# Shaping a minibinder for a Uma2 family endonuclease

The surface this binder covers has a hydrophobic core of leucine, valine and isoleucine side chains, bordered by tyrosines, a loop with exposed backbone and an acidic stretch near the N-terminus. It belongs to a Uma2 family endonuclease from a Caldilineaceae bacterium.

Target sequence: MTTLFADYDLAKYDEEIAPEELTELGSFNHSYLQTKLAVLLFALEDYTALTELSLDVSGLDDKILRAKFKDSIKPDISVYSRRALDITEDVLKMAEMPLLAIEILSPMQAVQSLIDKVHAYFALGVRSCWIVYPYNRSVTVYTSPKTFTTYSTGDVVDETLNLRLPLAEIFS

Starting binder, 72 residues in three helices: QSALEALVQRIARELLRALRSGEGVTLEEFMEYFRQQYEEGDGDDEGDYQALAAIMEHRYLFFKRLVERQRQ

Folding the sequences together gives this model.
């Protein structure tokens, strides 16, 4: 039995008391920001931004962590060096890790899932990871699981990718 | 299932109960309480805390709005 706490399950607890408009705001806001960021990043000449791309986790040496993801892990946005669409060679699970993986916080975000994703990305060789916080209009840039900077005004700066985006452009 | 998931569930329940009882719990007070609870439960990873804190801040704002709407 996964519920050792008979009184409450966090997902059930939140679902039972969440107002419909707050739940919808989370889903709309998540989709909105995913689209906005993907557009801004895809427009950069040096990069290709992809949404919902499945990444192969077979290279993750930590067997306990790997088992949590089954066959793949899927960032909200994956950022690669510039590359072109090849309609003759489709890839179902990407073996090459992105330079940057972006997670946009949802209202019902499972706590352990987010933490596990951040650790997995760096263990797989992703160079930077962003967590985007819609409610407070901020972005945290991780360069390792323990090294991070949070931006709430001005520009988001990712020195690893030599990348800068105005927060005002992201959250407009 | 995990110890972190259990901590989040307990603290969220405590917060909702406090807000429904009319206690004036500020975001700052709640986040300080959460940090103390995280540290007491073996938490010392600042990166993990940063991710958890973002979730807990969102929970606070969500519950506060919920309680305010229920009073109307």
């Amino acid at each position: 039995m996964t519920t050792l706490f008979a009184d409450y399950d966090l997902a059930k607890y939140d679902e039972e008391i969440a107002p419909e408009e707050l739940t919808e705001l989370g889903s709309f806001n998540h989709s909105y920001l995913q689209t906005k960021l993907a557009v801004l990043l895809f427009a950069l000449e040096d990069y290709t931004a992809l949404t919902e791309l499945s990444l192969d986790v077979s290279g993750l040496d930590d067997k306990i962590l790997r088992a949590k993801f089954k066959d793949s892990i899927k960032p909200d946005i994956s950022v690669y060096s510039r590359r072109a669409l090849d309609i003759t060679e489709d890839v179902l699970k990407m073996a090459e890790m992105p330079l940057l993986a972006i997670e946009i916080l949802s209202p019902m975000q499972a706590v352990q899932s987010l933490i596990d994703k951040v650790h997995a990305y760096f263990a797989l060789g992703v160079r930077s990871c962003w967590i985007v916080y819609p409610y407070n209009r901020s972005v945290t840039v991780y360069t390792s699981p323990k090294t991070f900077t949070t931006y709430s005004t001005g520009d988001v700066v990712d020195e690893t990718l030599n990348l800068r985006l105005p927060l005002a452009e992201i959250f407009s | 299932q995990s110890a972190l998931e259990a901590l989040v569930q307990r603290i969220a329940r405590e917060l909702l109960r406090a807000l429904r009882s009319g206690e004036g719990v500020t975001l700052e007070e709640f986040m300080e309480y959460f940090r103390q609870q995280y540290e007491e439960g073996d938490g010392d990873d600042e990166g993990d805390y940063q991710a958890l804190a973002a979730i807990m801040e969102h929970r606070y704002l969500f519950f506060k709005r919920l309680v305010e709407r229920q009073r109307q």

All structures and outcomes here are computed predictions, not measurements. Each step makes one or two replacements in the binder and compares the result with the baseline, the best design up to that point.

## 1. Binder positions 59 and 65

Q: Arg59 hydrogen-bonds to the backbone of target Pro107 and Gln109, and Arg65 rests on target Tyr135. Are Arg59 to Ser and Arg65 to Gln together positive, negative or null for affinity?

A: Negative, the prediction says, so the baseline stays. The binder can no longer be placed reliably. Serine is probably too short to reach the loop's backbone, though either replacement could be responsible.

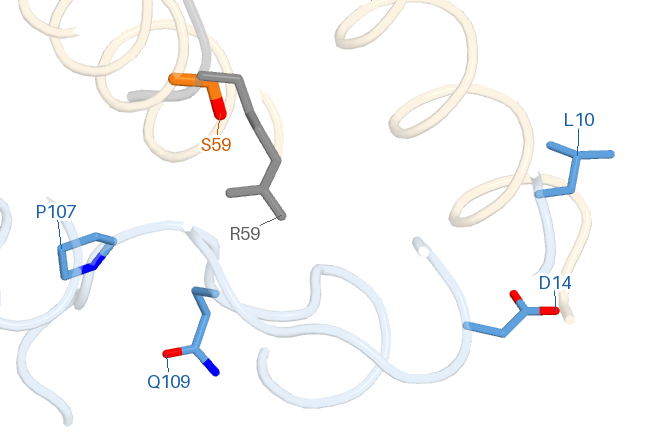
Arg59 to Ser near target Pro107 and Gln109, with the old side chain gray, the new one orange and target residues blue. Throughout, dashed lines are the polar contacts of just the one model drawn; only those that persist from model to model count as bonds in the text.

## 2. Binder position 51

Q: Ala51, in helix 3, only grazes target Leu114, Ile115, Ile131 and Tyr142. If Ala51 to Leu is the only difference, does binding stay the same?

A: No, predicted binding increases, and Leu51 enters the baseline. The binder shifts, and leucine packs against target Leu114, Ile115 and Ile131, although binder Gln50 stops packing on target Tyr142. Leucine apparently fills a hydrophobic pocket that alanine leaves mostly empty.

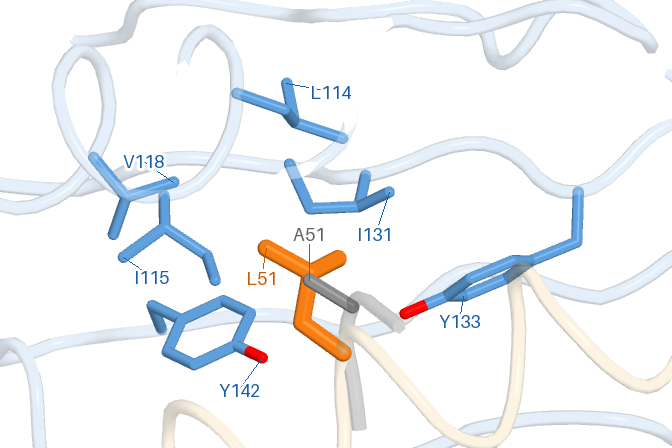
Ala51 to Leu among target Leu114, Ile115, Ile131 and Tyr142.

## 3. Binder position 51

Q: Leu51 sits against target Leu114, Ile115 and Ile131. Could Leu51 to Arg weaken the interaction?

A: Yes, it is predicted to weaken it greatly, and leucine stays. No dependable binding arrangement emerges. Burying a long, charged side chain among hydrocarbons is likely too costly.

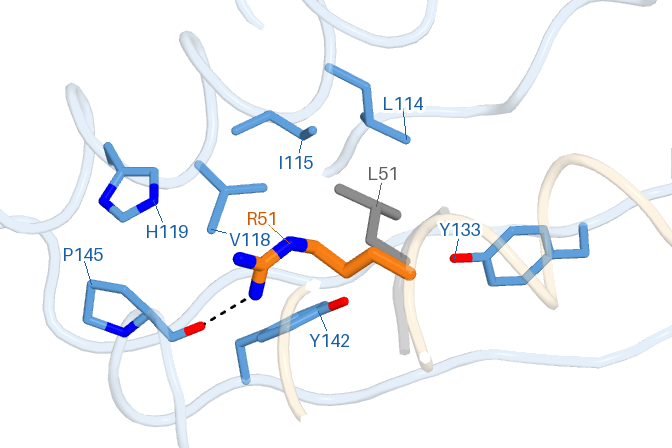
Leu51 to Arg near target Leu114, Ile115 and Val118.

## 4. Binder positions 48 and 65

Q: Asp48 lies against target Ile115 and hydrogen-bonds to target His119, while Arg65 now has no consistent partner. How do Asp48 to Trp and Arg65 to Met rate for affinity?

A: Strongly negative in the model, and both are dropped. The binder's position becomes uncertain. Tryptophan is the likelier cause, since it adds bulk and removes the carboxylate that engages the histidine, but it is not tested alone.

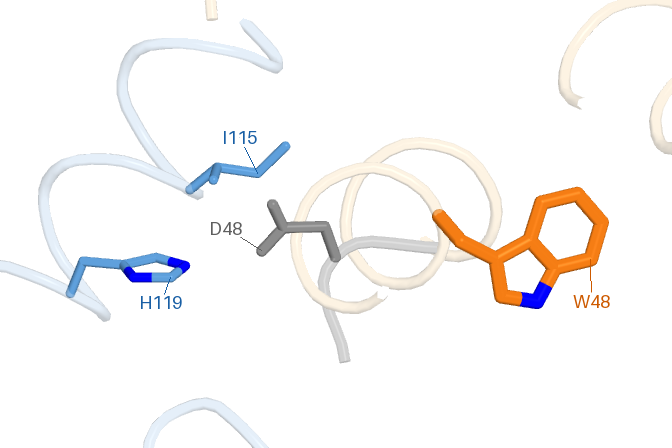
Asp48 to Trp beside target Ile115 and His119, overlaid on the baseline's position.

## 5. Binder positions 5 and 55

Q: Glu5 hydrogen-bonds to the backbone of target Val111 and Gln112, and Ile55 packs against target Leu105 and Val111. With Glu5 to Lys and Ile55 to Met, is binding unchanged?

A: No, computed binding decreases, and neither is kept. The model gives no trustworthy placement. Lysine cannot accept hydrogen bonds from backbone amides, and methionine may fit less well than a branched side chain; either could explain the loss.

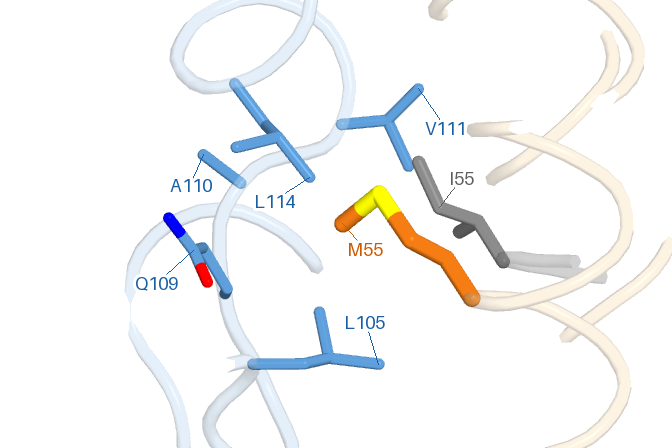
Ile55 to Met near target Leu105, Val111 and Leu114.

## 6. Binder position 70

Q: Gln70, near the binder's C-terminus, just brushes target Glu16 and Ile17. Might Gln70 to His weaken the interaction?

A: Unlikely; predicted binding stays similar, and the baseline stands. Histidine finds no lasting partner, and as the binder shifts, its Phe62 leaves target Leu25. Position 70 seems too peripheral to matter much.

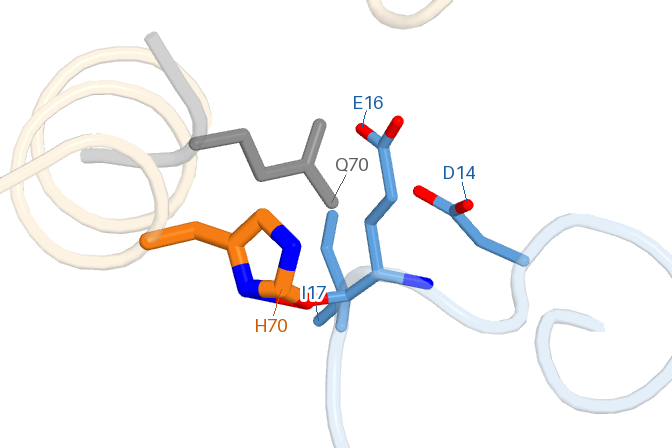
Gln70 to His near target Glu16 and Ile17.

## 7. Binder positions 5 and 23

Q: Glu5 bonds to the backbone of target Val111 and Gln112, while Glu23, in a loop, has no regular contact. Are Glu5 to Asp and Glu23 to Arg positive, negative or null?

A: Positive for predicted affinity, and both join the baseline. Asp5 keeps the backbone bonds and also packs on target Ala110. Arg23 hydrogen-bonds to the backbone of target Leu4, and the binder's own Leu4 now meets target Val111. The shorter acid may fit more snugly, and arginine may suit the acidic N-terminal region, but their contributions cannot be separated.

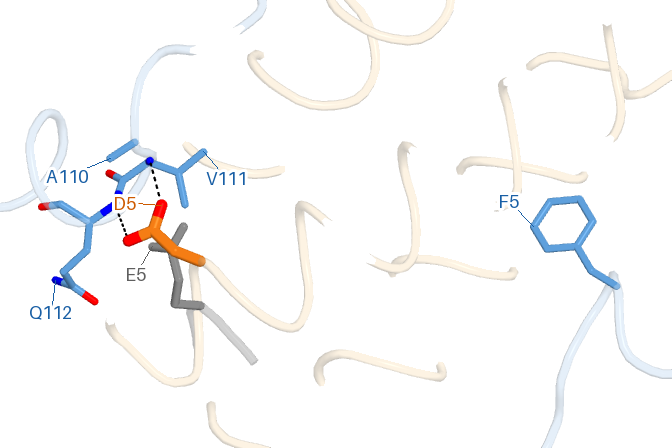
Glu5 to Asp beside target Ala110, Val111 and Gln112.

## 8. Binder positions 5 and 54

Q: Asp5 engages target Ala110, Val111 and Gln112, and Ala54 lies against target Tyr133. Do Asp5 to Tyr and Ala54 to Phe leave binding as it is?

A: No, modelled binding falls sharply, and both are discarded. The model cannot settle on a bound arrangement. Both rings probably crowd closely fitted sites, and tyrosine also removes the acid that bonds to the backbone.

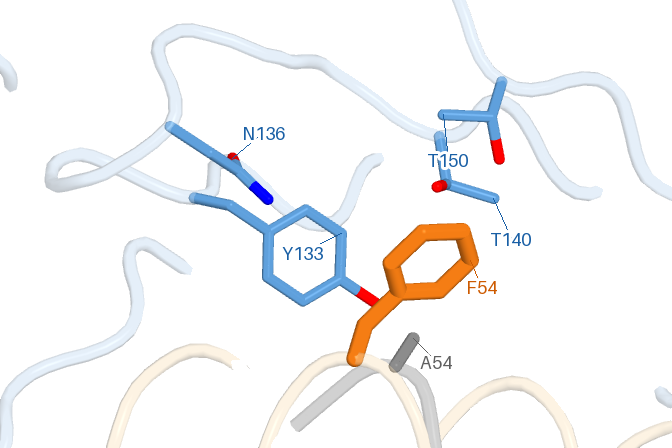
Ala54 to Phe near target Tyr133, Asn136 and Thr140.

## 9. Binder positions 51 and 64

Q: In this baseline Leu51 packs on target Ile115, and Lys64 has no steady partner. Could Leu51 to Ala with Lys64 to Glu weaken the interaction?

A: Yes, weaker binding is predicted, so the baseline holds. Ala51 only skims target Tyr142, Glu64 remains unengaged, and binder Leu4 loses target Val111. New contacts from binder Arg17 to target Asp14 and binder Arg23 to target Tyr8 do not compensate. Emptying the pocket is the likely cause, consistent with step 2.

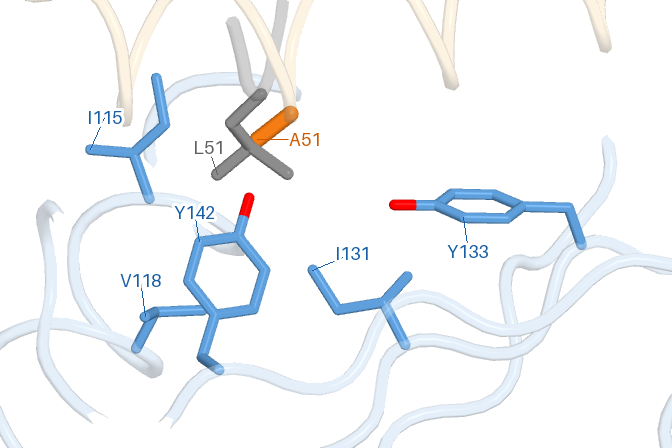
Leu51 to Ala near target Ile115, Ile131 and Tyr142.

## 10. Binder positions 14 and 70

Q: Glu14 rests on target Phe5, and Gln70 now hydrogen-bonds to target Glu21. How do Glu14 to Ala and Gln70 to Ser rate for affinity?

A: Null, by the prediction, and neither is adopted. The binder shifts, Ala14 meets target Tyr13, and Ser70 has no stable contact. The old contacts appear dispensable, unless a gain and a loss cancel.

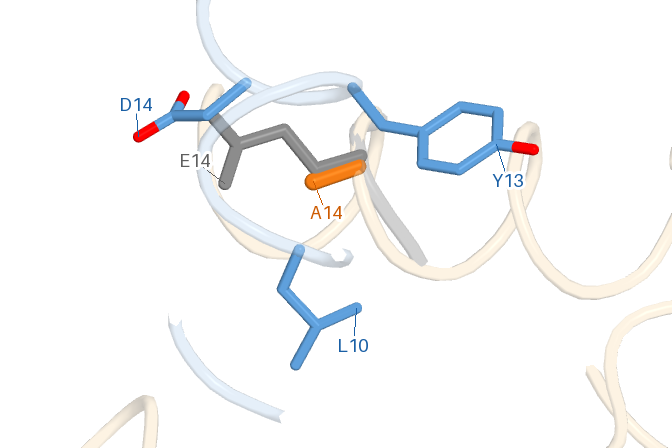
Glu14 to Ala near target Leu10, Tyr13 and Asp14, with the old binder overlaid on the new position.

## 11. Binder positions 4 and 17

Q: Leu4 packs on target Val111, while Arg17 lightly touches target Leu10, Tyr13 and Asp14. With Leu4 to Asp and Arg17 to Lys, does binding remain the same?

A: No, it is expected to decrease, and both are rejected. Lys17 packs on all three of those target residues and forms a salt bridge with Asp14, but Asp4 only grazes target Val111, Gln112 and Ile115. Trading hydrophobic packing for a charge plausibly costs more than the salt bridge returns.

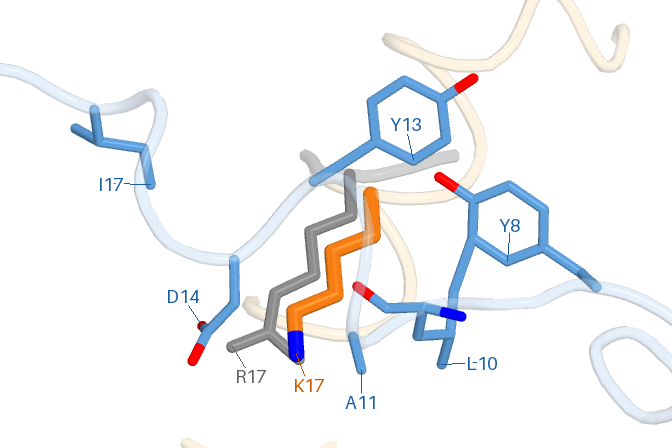
Arg17 to Lys beside target Leu10, Tyr13 and Asp14.

## 12. Binder positions 14 and 52

Q: Glu14 contacts target Phe5, and Leu52 packs against target Val111 and Ile115. Might Glu14 to Gln and Leu52 to Val weaken the interaction?

A: Unlikely; they are predicted to strengthen it, and both enter the baseline. The binder shifts, bringing Gln14 against target Leu10, Tyr13 and Asp14, while Val52 keeps both of leucine's partners. A neutral amide may suit this acidic stretch, but alanine also removes the charge in step 10 without a net gain, so glutamine's shape or the smaller valine may matter.

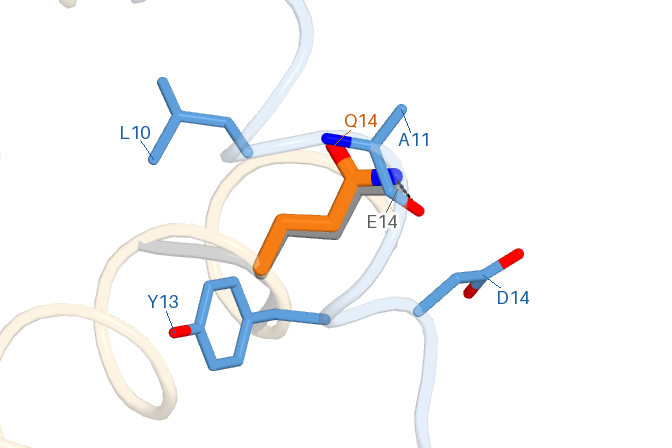
Glu14 to Gln near target Leu10, Tyr13 and Asp14, with the old binder overlaid on the new position.

## 13. Binder positions 23 and 58

Q: Arg23 now forms a salt bridge with target Asp9, close to the like-charged target Lys12. His58 packs among target Leu105, Tyr133, Pro134 and Tyr135, hydrogen-bonding to the Tyr135 backbone. Are Arg23 to Trp and His58 to Ile positive, negative or null?

A: Strongly negative for computed affinity, and the baseline is retained. No credible placement is found. Tryptophan cannot form the salt bridge, and isoleucine lacks histidine's flat ring and hydrogen bonding, so both may contribute.

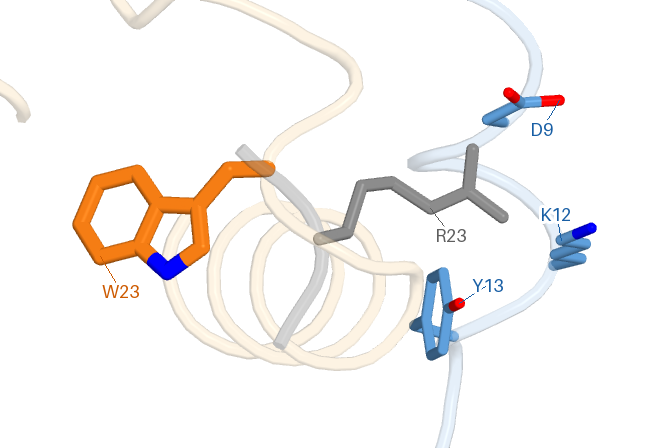
Arg23 to Trp near target Asp9, Lys12 and Tyr13, overlaid on the baseline's position.

## 14. Binder positions 55 and 62

Q: Ile55 packs on target Leu105, Val111 and Leu114, and Phe62 on target Leu25, Pro107 and Tyr135. If Ile55 to Val and Phe62 to Tyr are the only differences, is binding the same?

A: No, predicted binding increases, and both are carried forward. Val55 meets target Leu105, Gln109 and Val111, while Tyr62 lies on target Pro107 and Met108. Binder Gln50 gains hydrogen bonds to target Tyr133 and Thr140, and the backbone of binder Gly47 gains one to target Tyr142. Some contacts lapse, including binder Arg20's salt bridge with target Glu21. The pair may let helix 3 seat better against the target's strands.

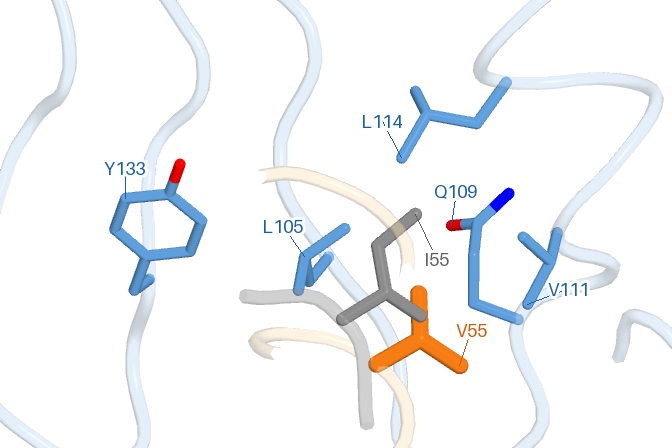
Ile55 to Val among target Leu105, Gln109, Val111 and Leu114.

## 15. Binder position 29

Q: Glu29, in helix 2, makes no sustained contact with the target. Could Glu29 to Gln weaken the interaction?

A: Unlikely; modelled binding is about the same, and Glu29 stays. Glutamine finds no partner either, which probably explains why the charge matters so little.

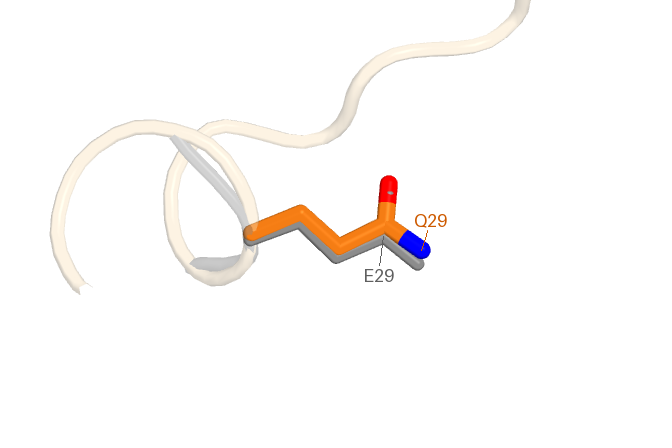
Glu29 to Gln, with the old binder overlaid on the new position and no target residue near enough to draw.

## 16. Binder position 14

Q: Gln14 lies against target Leu10, Tyr13 and Asp14. How does Gln14 to Phe rate for affinity?

A: Negative, as computed, so glutamine remains. Phe14 packs with target Phe5, Tyr8 and Tyr13, and the binder shifts. Despite some gains elsewhere, binder Leu4 leaves target Val111, and binder Gly47 and Gln50 lose their bonds to target Tyr142 and Tyr133. Accommodating the ring seems to pull the binder from a better fit.

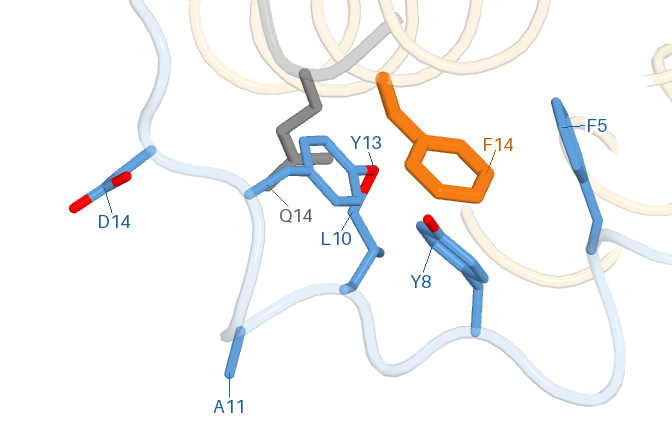
Gln14 to Phe near target Phe5, Tyr8, Tyr13 and Asp14.

## 17. Binder positions 8 and 29

Q: Val8 packs on target Val111, and Glu29 has no regular partner. Do Val8 to Ser and Glu29 to Gln leave binding unchanged?

A: No, predicted binding decreases, and neither is kept. Ser8 scarcely reaches target Val111, while Gln29 now touches target Phe5. Binder Gly47 and Gln50 lose their hydrogen bonds to the target's strands. Since Glu29 to Gln alone makes little difference, the small, polar serine is the likely cause.

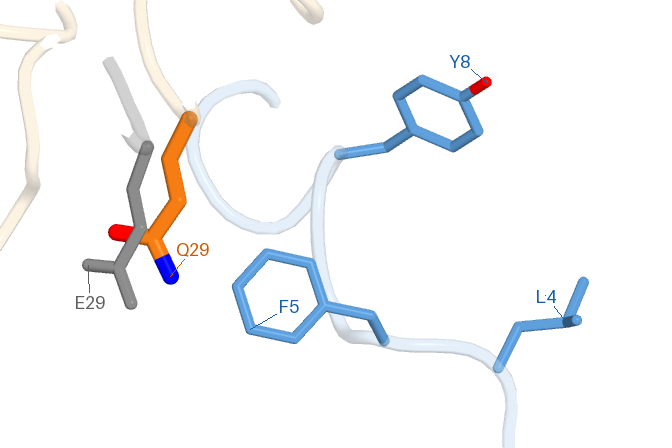
Glu29 to Gln near target Leu4, Phe5 and Tyr8.

## 18. Binder positions 38 and 54

Q: Tyr38, in helix 2, has no steady target contact, while Ala54 packs on target Tyr133 and Tyr135. Might Tyr38 to Trp and Ala54 to Gly weaken the interaction?

A: Yes, the prediction is weaker binding, and the baseline stays. Trp38 is also unengaged, Gly54 only brushes target Leu105 and Tyr133, and binder Gln50 loses its bond to target Tyr133. Glycine removes a packing methyl group and may loosen the helix, though an effect of tryptophan on the binder's fold cannot be excluded.

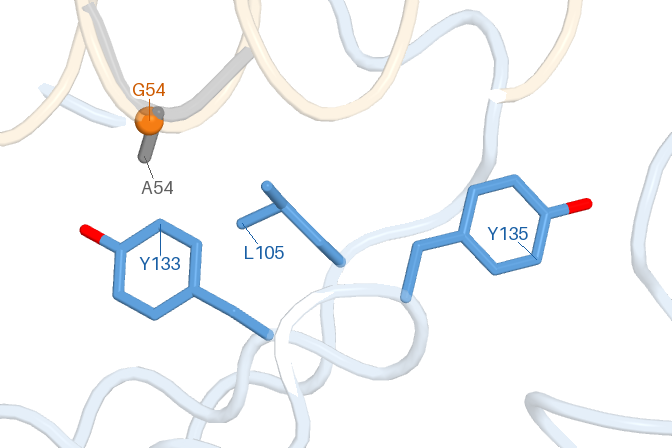
Ala54 to Gly near target Leu105, Tyr133 and Tyr135.

## What this target wants from a binder

The best design comes from step 14 and is predicted to bind far better than the start, with a confidently modelled interface. It carries Glu5 to Asp, Glu14 to Gln, Glu23 to Arg, Ala51 to Leu, Leu52 to Val, Ile55 to Val and Phe62 to Tyr.

Final binder: QSALDALVQRIARQLLRALRSGRGVTLEEFMEYFRQQYEEGDGDDEGDYQLVAAVMEHRYLYFKRLVERQRQ

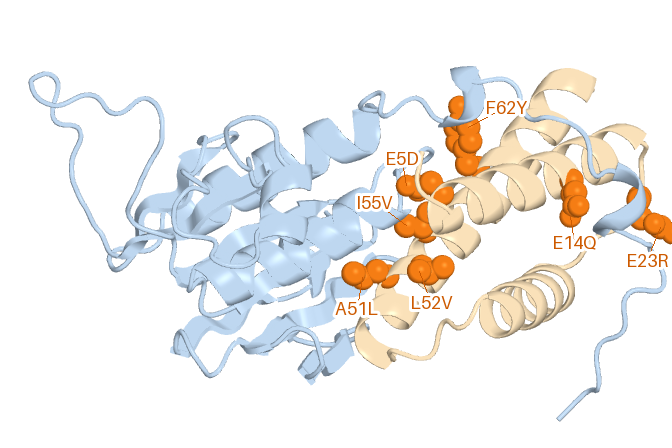
The final complex, with the target pale blue, the binder pale orange and side chains that differ from the start as orange spheres.

The predictions favor a well-fitted hydrophobic center. The clearest evidence is for binder Leu51, in the pocket formed by target Leu114, Ile115, Val118, Ile131 and Tyr142. Binder Leu4, Val8, Val52 and Val55 surround target Val111, and the small binder Ala54 fits against target Tyr133 and Tyr135.

Around this center they favor specific polar partners, though the evidence comes mostly from paired replacements. Binder Asp5 and Arg59 bond to exposed target backbone, binder Asp48 to target His119, and binder Gln50 to target Tyr133 and Thr140. The rings of binder His58 and Tyr62 lie on target Pro107, while binder Gln14 and Arg23 face the N-terminal stretch. Binder positions 29 and 70 appear tolerant.

The predictions argue against arginine or alanine at binder position 51 and phenylalanine at 14. Less directly, they discourage polar residues at 4 and 8, bulky rings at 5, 48 and 54, glycine at 54, and giving up His58 or Arg59.